# Editing a minibinder against a Cystobacterineae lipoprotein

The target is a lipoprotein from Cystobacterineae.

Target sequence: MTARMTLEEAQRLVQSFIRAHGGDAQASGLNAKGFGGAALGDAQVYFEHVKDSGALKCSALIYRFRDAPRPGVIDGFRDEEKKGTDAGGGKVDYETENKSLFLSRTYGVVPSEQQFKEDVDRLVEASLVWGDEVFNRVADRVIPAK

Starting binder sequence: SSKSIAERYAEFYRALTENQYMALQHIARGLGRSPVPVSERIREALPGISEETLAIAELFVAVWRRYGEPSPERAEEFLSQ

Backbone model:
């Protein structure tokens, strides 16, 4: 049997994660369209259940650009990933419409609640490093001094 | 003044240099952790900022903390509540 995650299964994982961090699982879980998010101290994490594929996508924010990034900036972050910079089990994921850069991870098979929490915690922790230390390193390499 | 707070926010937001925007986002998210108050971190990032503009910059931080993004549209929503 192909394990495809239902919205209900995804919601239970997301709510378990939010509850584990002291949040209001009912207020901050997935909506009817399968989207949710949580603020975790300094971090921002987003969840999407993709109905067509039965996948749950988790995205931890690296940076929100005000304007479309300069040429080479996104490639600079992808190069950091290729070099093996710890991405917390995620991959660089740039969302063009909202000019937002994430570390993202996707689940097709339902993980345990504990494994999910550990995975997302690693993703979130890496996103903070990527938003500060890694961001500055990439910017210094590809963006001229002001 | 003749300008609303929302109009002043939009002007401030669009007038930021790339480095100033980056610094404000880092401050709003708490990146680089500091015991220094947000207002003083803003003054360090935007030297010479007036008290009126400082209040707008603090609004940027509040809007970020409420919505996870600092757009003028979110600032309007924030102010309407």

All structures and outcomes here come from computation, and none reflects a measured affinity.

## Helices 2 and 4 of the binder

What happens with His26Arg and Leu31Ala in helix 2, plus Tyr67Thr in helix 4? The variant ranks better than the start and becomes the best design so far, with all three edits carried forward. His26 only brushes the target's Gly131 and Asp132, whereas the longer, positively charged arginine forms a salt bridge with Asp132 and hydrogen bonds to the target's Asn136 and Gly131 backbone. Ala31 gives up leucine's packing against Gly131, and the backbone of Thr67 gains a hydrogen bond to the target's Tyr46. The new polar contacts plausibly explain the gain, though no edit is tested alone.

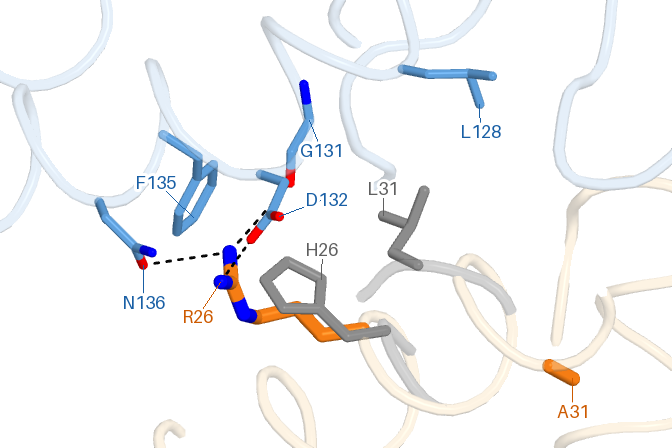
His26Arg and Leu31Ala, with old side chains in gray, new ones in orange and target residues, including Gly131, Asp132 and Asn136, in blue. These views use one predicted model apiece and draw its polar contacts as dashes; the description keeps to bonds found in a majority of the models.

How do Arg29Ser and Ala31Phe, both in helix 2, fare? They rank far worse than the best design so far, and the binder cannot be placed reliably. Serine is probably too short to replace Arg29's hydrogen bonds to the target backbone at Leu61, Ile62 and Ser127, while phenylalanine may crowd the target's Asp42.

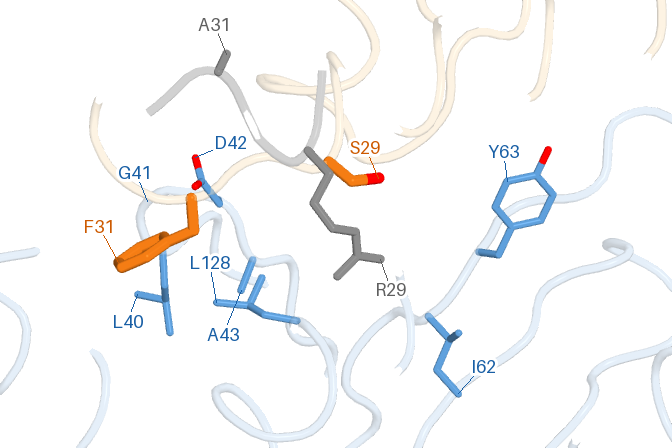
Arg29Ser and Ala31Phe, overlaid on the earlier pose near the target's Asp42, Ile62 and Leu128.

What follows from Glu18Gln and Arg33Ser in helix 2, with Trp64Arg in helix 4? Predicted binding is greatly reduced. The two neutral replacements remove salt bridges, from binder Glu18 to target Arg70 and from binder Arg33 to target Asp42. Arginine at position 64 only grazes the target's Gln44 and Leu61, where tryptophan's broad ring rests. Lost charge pairing and lost packing may both contribute.

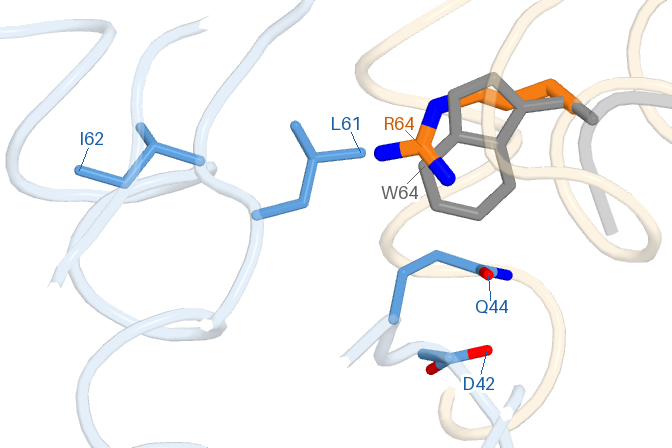
Trp64Arg beside the target's Gln44 and Leu61.

## Around the target's Tyr63 to Arg66

What is the effect of Tyr13Thr in helix 1, with Tyr21Phe and Ala31Ile in helix 2? The calculation strongly disfavors them and finds no dependable binding mode. In the best design so far, Tyr13 lies against the target's Arg66, while Tyr21 packs along target residues 63 to 66 and hydrogen bonds to the Arg64 backbone. Removing one ring and the other's hydroxyl could loosen this patch, although the bulkier Ile31 may also matter.

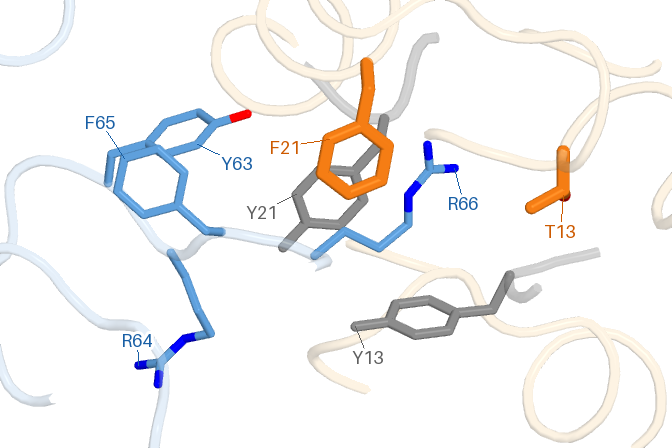
Tyr21Phe and Tyr13Thr near the target's Tyr63, Arg64, Phe65 and Arg66.

How does helix 2 take Gln25His, Arg29Leu and Ala31Thr? This variant ranks far lower, and its placement is uncertain. The binder's Gln25 normally packs against the target's Tyr63 and Arg64 and hydrogen bonds to the Arg64 backbone. Histidine may not reproduce that geometry, and leucine's side chain cannot make Arg29's hydrogen bonds.

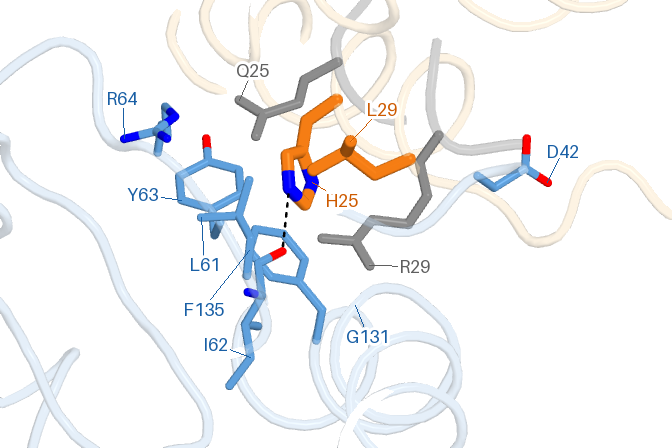
Arg29Leu and Gln25His near the target's Leu61, Ile62, Tyr63 and Arg64.

What about Arg14Gln in helix 1, combined with Tyr21Phe and Arg29His? The set is predicted to be strongly deleterious. Position 14 stays marginal to the interface. Phe21 still packs against the target's Tyr63 and Arg66 but loses the hydrogen bond to Arg64. His29 keeps the bond to the target backbone at Ser127, but not those at Leu61 and Ile62, and the binder's Thr67 loses its bond to target Tyr46. These losses may add up.

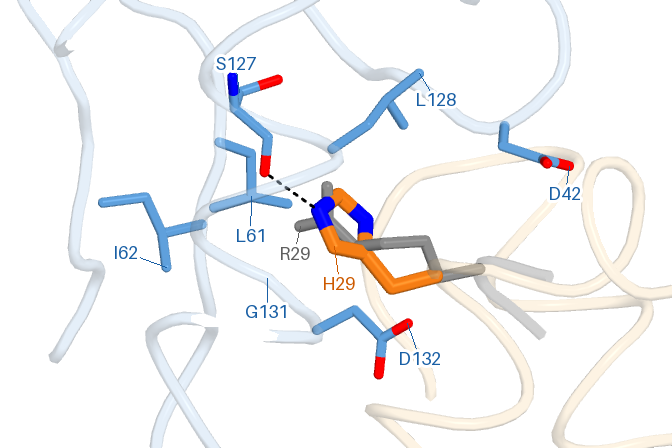
Arg29His among the target's Leu61, Ile62, Ser127 and Leu128.

Where does the design stand with Leu16Arg in the loop before helix 2, plus Gln25Leu and Gly30Glu within that helix? It ranks far worse, with no trustworthy model of the complex. Leu16 bonds to the target's Arg66 through its backbone, which arginine could in principle preserve. Likelier causes are the loss of Gln25's hydrogen-bonding amide and repulsion between Glu30 and the target's nearby Asp42.

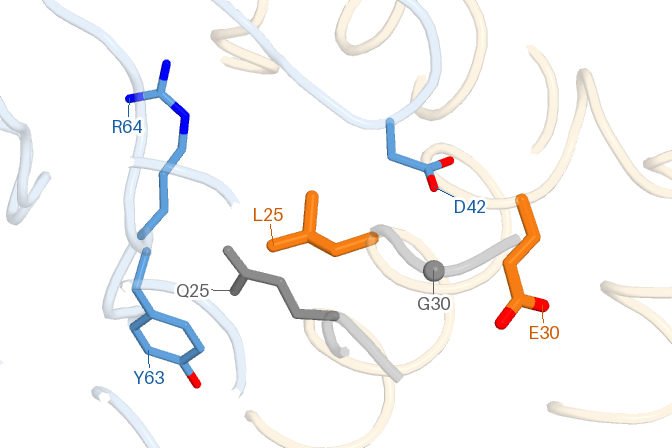
Gln25Leu and Gly30Glu with the target's Asp42, Tyr63 and Arg64.

What do Tyr21Phe, Gly30Gln and Trp64Tyr do together? Predicted binding is essentially unchanged, and the edits are not kept. Phe21 again lacks the bond to the target's Arg64, and Tyr64 retains packing against target Leu61 but loses Gln44. Gln30 adds a hydrogen bond to the target's Asp132, which may compensate. Phenylalanine is thus tolerable at position 21 in this setting, suggesting that it does not explain the earlier drops by itself.

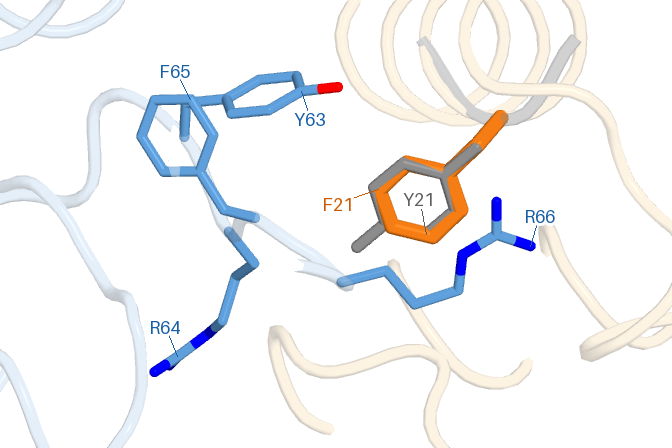
Tyr21Phe beside the target's Tyr63, Arg64, Phe65 and Arg66.

## The middle of helix 2 and the binder's loops

What comes of Gln25Trp, Arg26Tyr and Arg29Lys? They are heavily disfavored by the calculation, which settles on no convincing complex. All three original side chains hydrogen bond to the target backbone. Tyrosine cannot replace the salt bridge to the target's Asp132, tryptophan may be too large beside the target's Tyr63, and lysine keeps arginine's charge without its spread of hydrogen-bond donors.

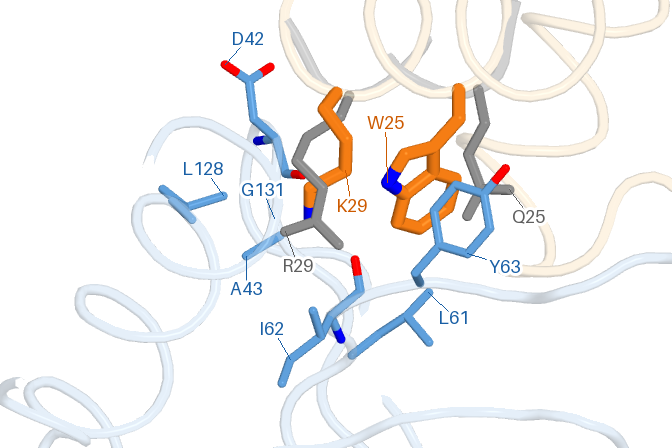
Arg29Lys and Gln25Trp, overlaid on the earlier pose near the target's Leu61, Ile62 and Tyr63.

How does Arg29Gln fare alongside Glu69Asp, in the loop after helix 4? The pair ranks higher, and both edits join the best design so far. Gln29 gives up arginine's hydrogen bonds and only skims the target's Asp42 and Leu128, while Asp69 packs against the target's Arg64 as glutamate does. Elsewhere, binder Arg26 gains packing against target Phe135, and binder Tyr21 loses its packing against Arg64. These contacts do not readily explain the gain, but they show that Arg29's bonds are dispensable here.

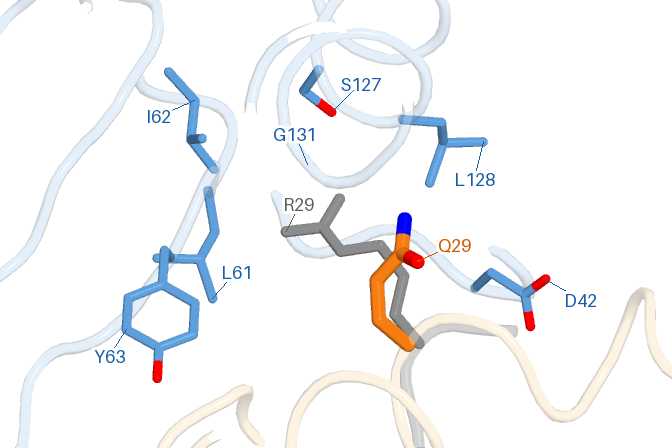
Arg29Gln among the target's Asp42, Leu61, Ile62, Ser127 and Leu128.

What happens with Gln25Ala, Ala31Gly and the loop edit Pro70Thr? Predicted binding is sharply reduced relative to the new best design so far. Ala25 still touches the target's Tyr63 but loses the bond to the Arg64 backbone, and neither Gly31 nor Thr70 holds a steady contact. The binder's Met22 also loses its packing against Tyr63, and its Arg33 loses part of its hold on target Asp42. Adding glycine and removing proline may also make the binder more flexible.

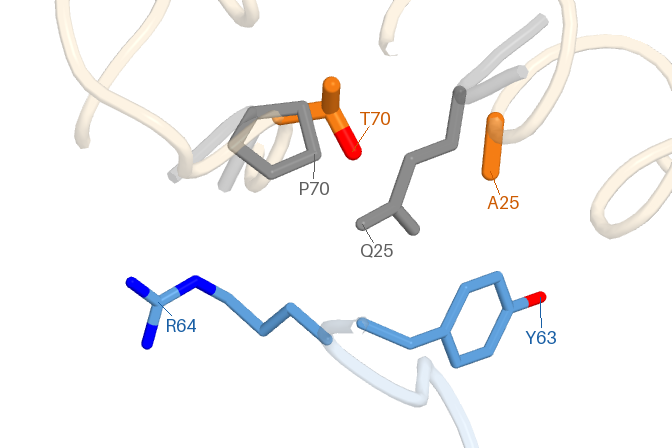
Gln25Ala and Pro70Thr near the target's Tyr63 and Arg64.

And Leu16Tyr with Gln29Met? The variant ranks far lower and has no well-defined position on the target. Leu16 contributes a backbone hydrogen bond and Gln29 makes only light contact, so the old contacts explain little. A bulky ring in the loop or the loss of polarity at position 29 could be responsible.

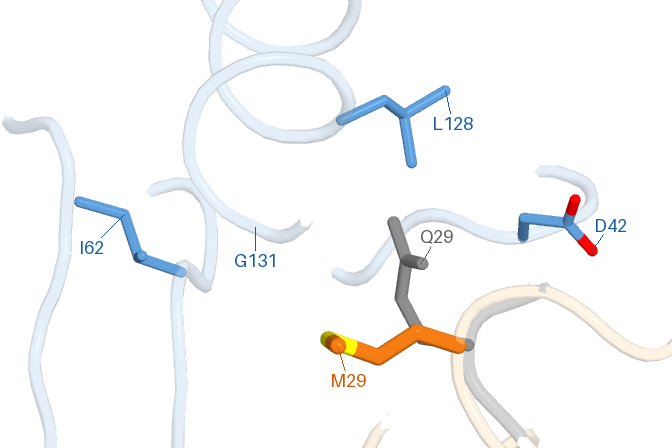
Gln29Met, overlaid on the earlier pose near the target's Asp42, Ile62 and Leu128.

## The target's Asp42 loop and nearby patches

What results from Tyr21Asp and Gly32Tyr in helix 2? They are predicted to be highly deleterious, and no reliable complex emerges. Aspartate removes the ring that lies against the target's Phe65 and Arg66. Gly32 hydrogen bonds through its backbone to the target's Asp42, a close approach that tyrosine might obstruct.

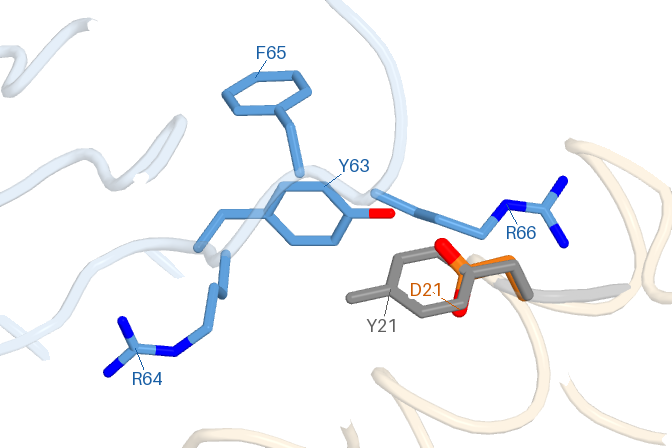
Tyr21Asp, overlaid on the earlier pose beside the target's Arg64, Phe65 and Arg66.

How do Arg26Phe and Ala31Arg compare with the best design so far? They rank far worse, leaving the binding mode unresolved. Phenylalanine might still pack against the target's Phe135, but it cannot supply Arg26's polar links to Gly131, Asp132 and Asn136. Arg31 also puts a long, charged side chain where a small one suffices.

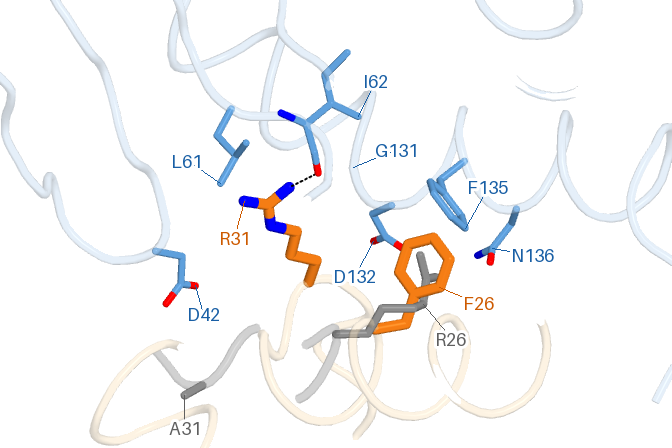
Arg26Phe and Ala31Arg with the target's Asp42, Asp132, Phe135 and Asn136.

What if Ala31Arg is paired with Asp69Glu? The calculation strongly disfavors this too, again without placing the binder confidently. Glutamate at position 69 packs against the target's Arg64 in earlier designs, so suspicion falls mainly on Arg31, though it is never tested alone. Its bulk may outweigh any attraction to the target's Asp42.

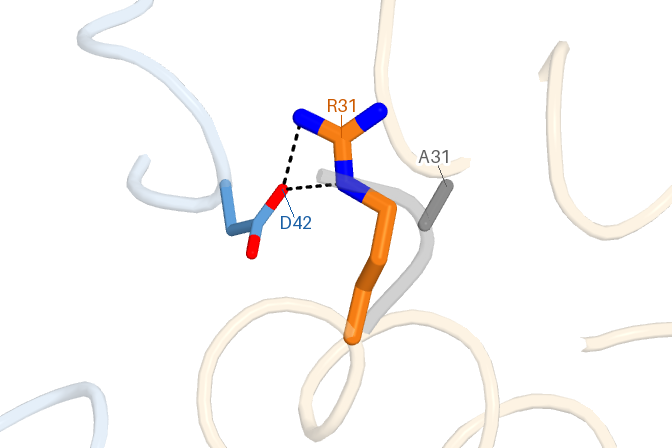
Ala31Arg beside the target's Asp42.

What changes with Gly30Ser in helix 2 and Arg66His in helix 4? The pair is predicted to be about neutral and is not carried forward. Before and after, binder position 30 only grazes the target's Asp42, and binder position 66 scarcely meets the target's Ala39 and Gln44. Gln29 gains a hydrogen bond to the target's Ile62 backbone without evident benefit.

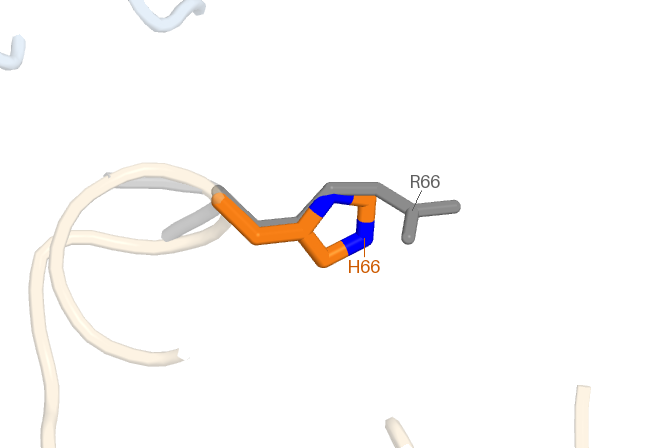
The binder's Arg66His edit, with no target residue close enough to be drawn.

## The whole interface

The best design overall carries His26Arg, Arg29Gln, Leu31Ala, Tyr67Thr and Glu69Asp. It ranks far better than the start, and its interface is predicted with confidence.

Final binder sequence: SSKSIAERYAEFYRALTENQYMALQRIAQGAGRSPVPVSERIREALPGISEETLAIAELFVAVWRRTGDPSPERAEEFLSQ

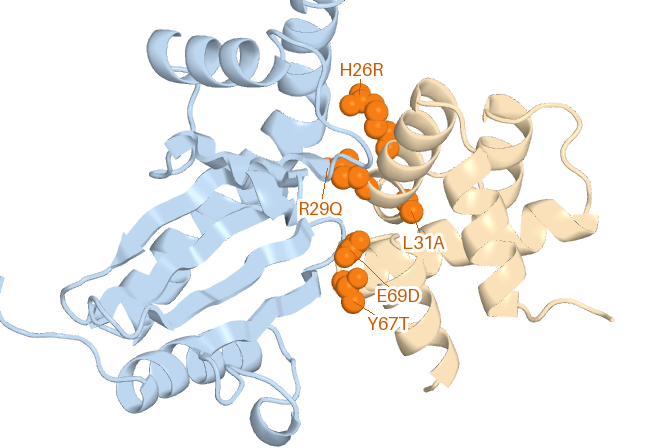
The final complex, with the target in pale blue, the binder in pale orange and side chains that differ from the start as orange spheres.

Along the target's Tyr63 to Arg66, the predictions favor packing combined with hydrogen bonds to the backbone. On the binder, that means aromatic rings at 13 and 21, methionine at 22, glutamine at 25 and aspartate at 69, the last favored together with glutamine at 29. Around this patch they favor complementary charges: binder Glu18 with target Arg70, binder Arg26 with target Asp132, and binder Arg33 and Arg65 with target Asp42. An aromatic residue at binder position 64 covers the target's Leu61, and the binder's backbone adds hydrogen bonds at positions including 16, 32, 67 and 68.

Because every trial combines edits, the cautions are inferences. The predictions argue against replacing the binder's Gln25, breaking its salt bridges or removing its aromatic rings. They favor alanine at 31 over glycine or larger residues, and glycine at 32 over tyrosine. Position 30 tolerates neutral, polar serine or glutamine, whereas glutamate, close to the target's acidic residues, appears only in a strongly disfavored variant.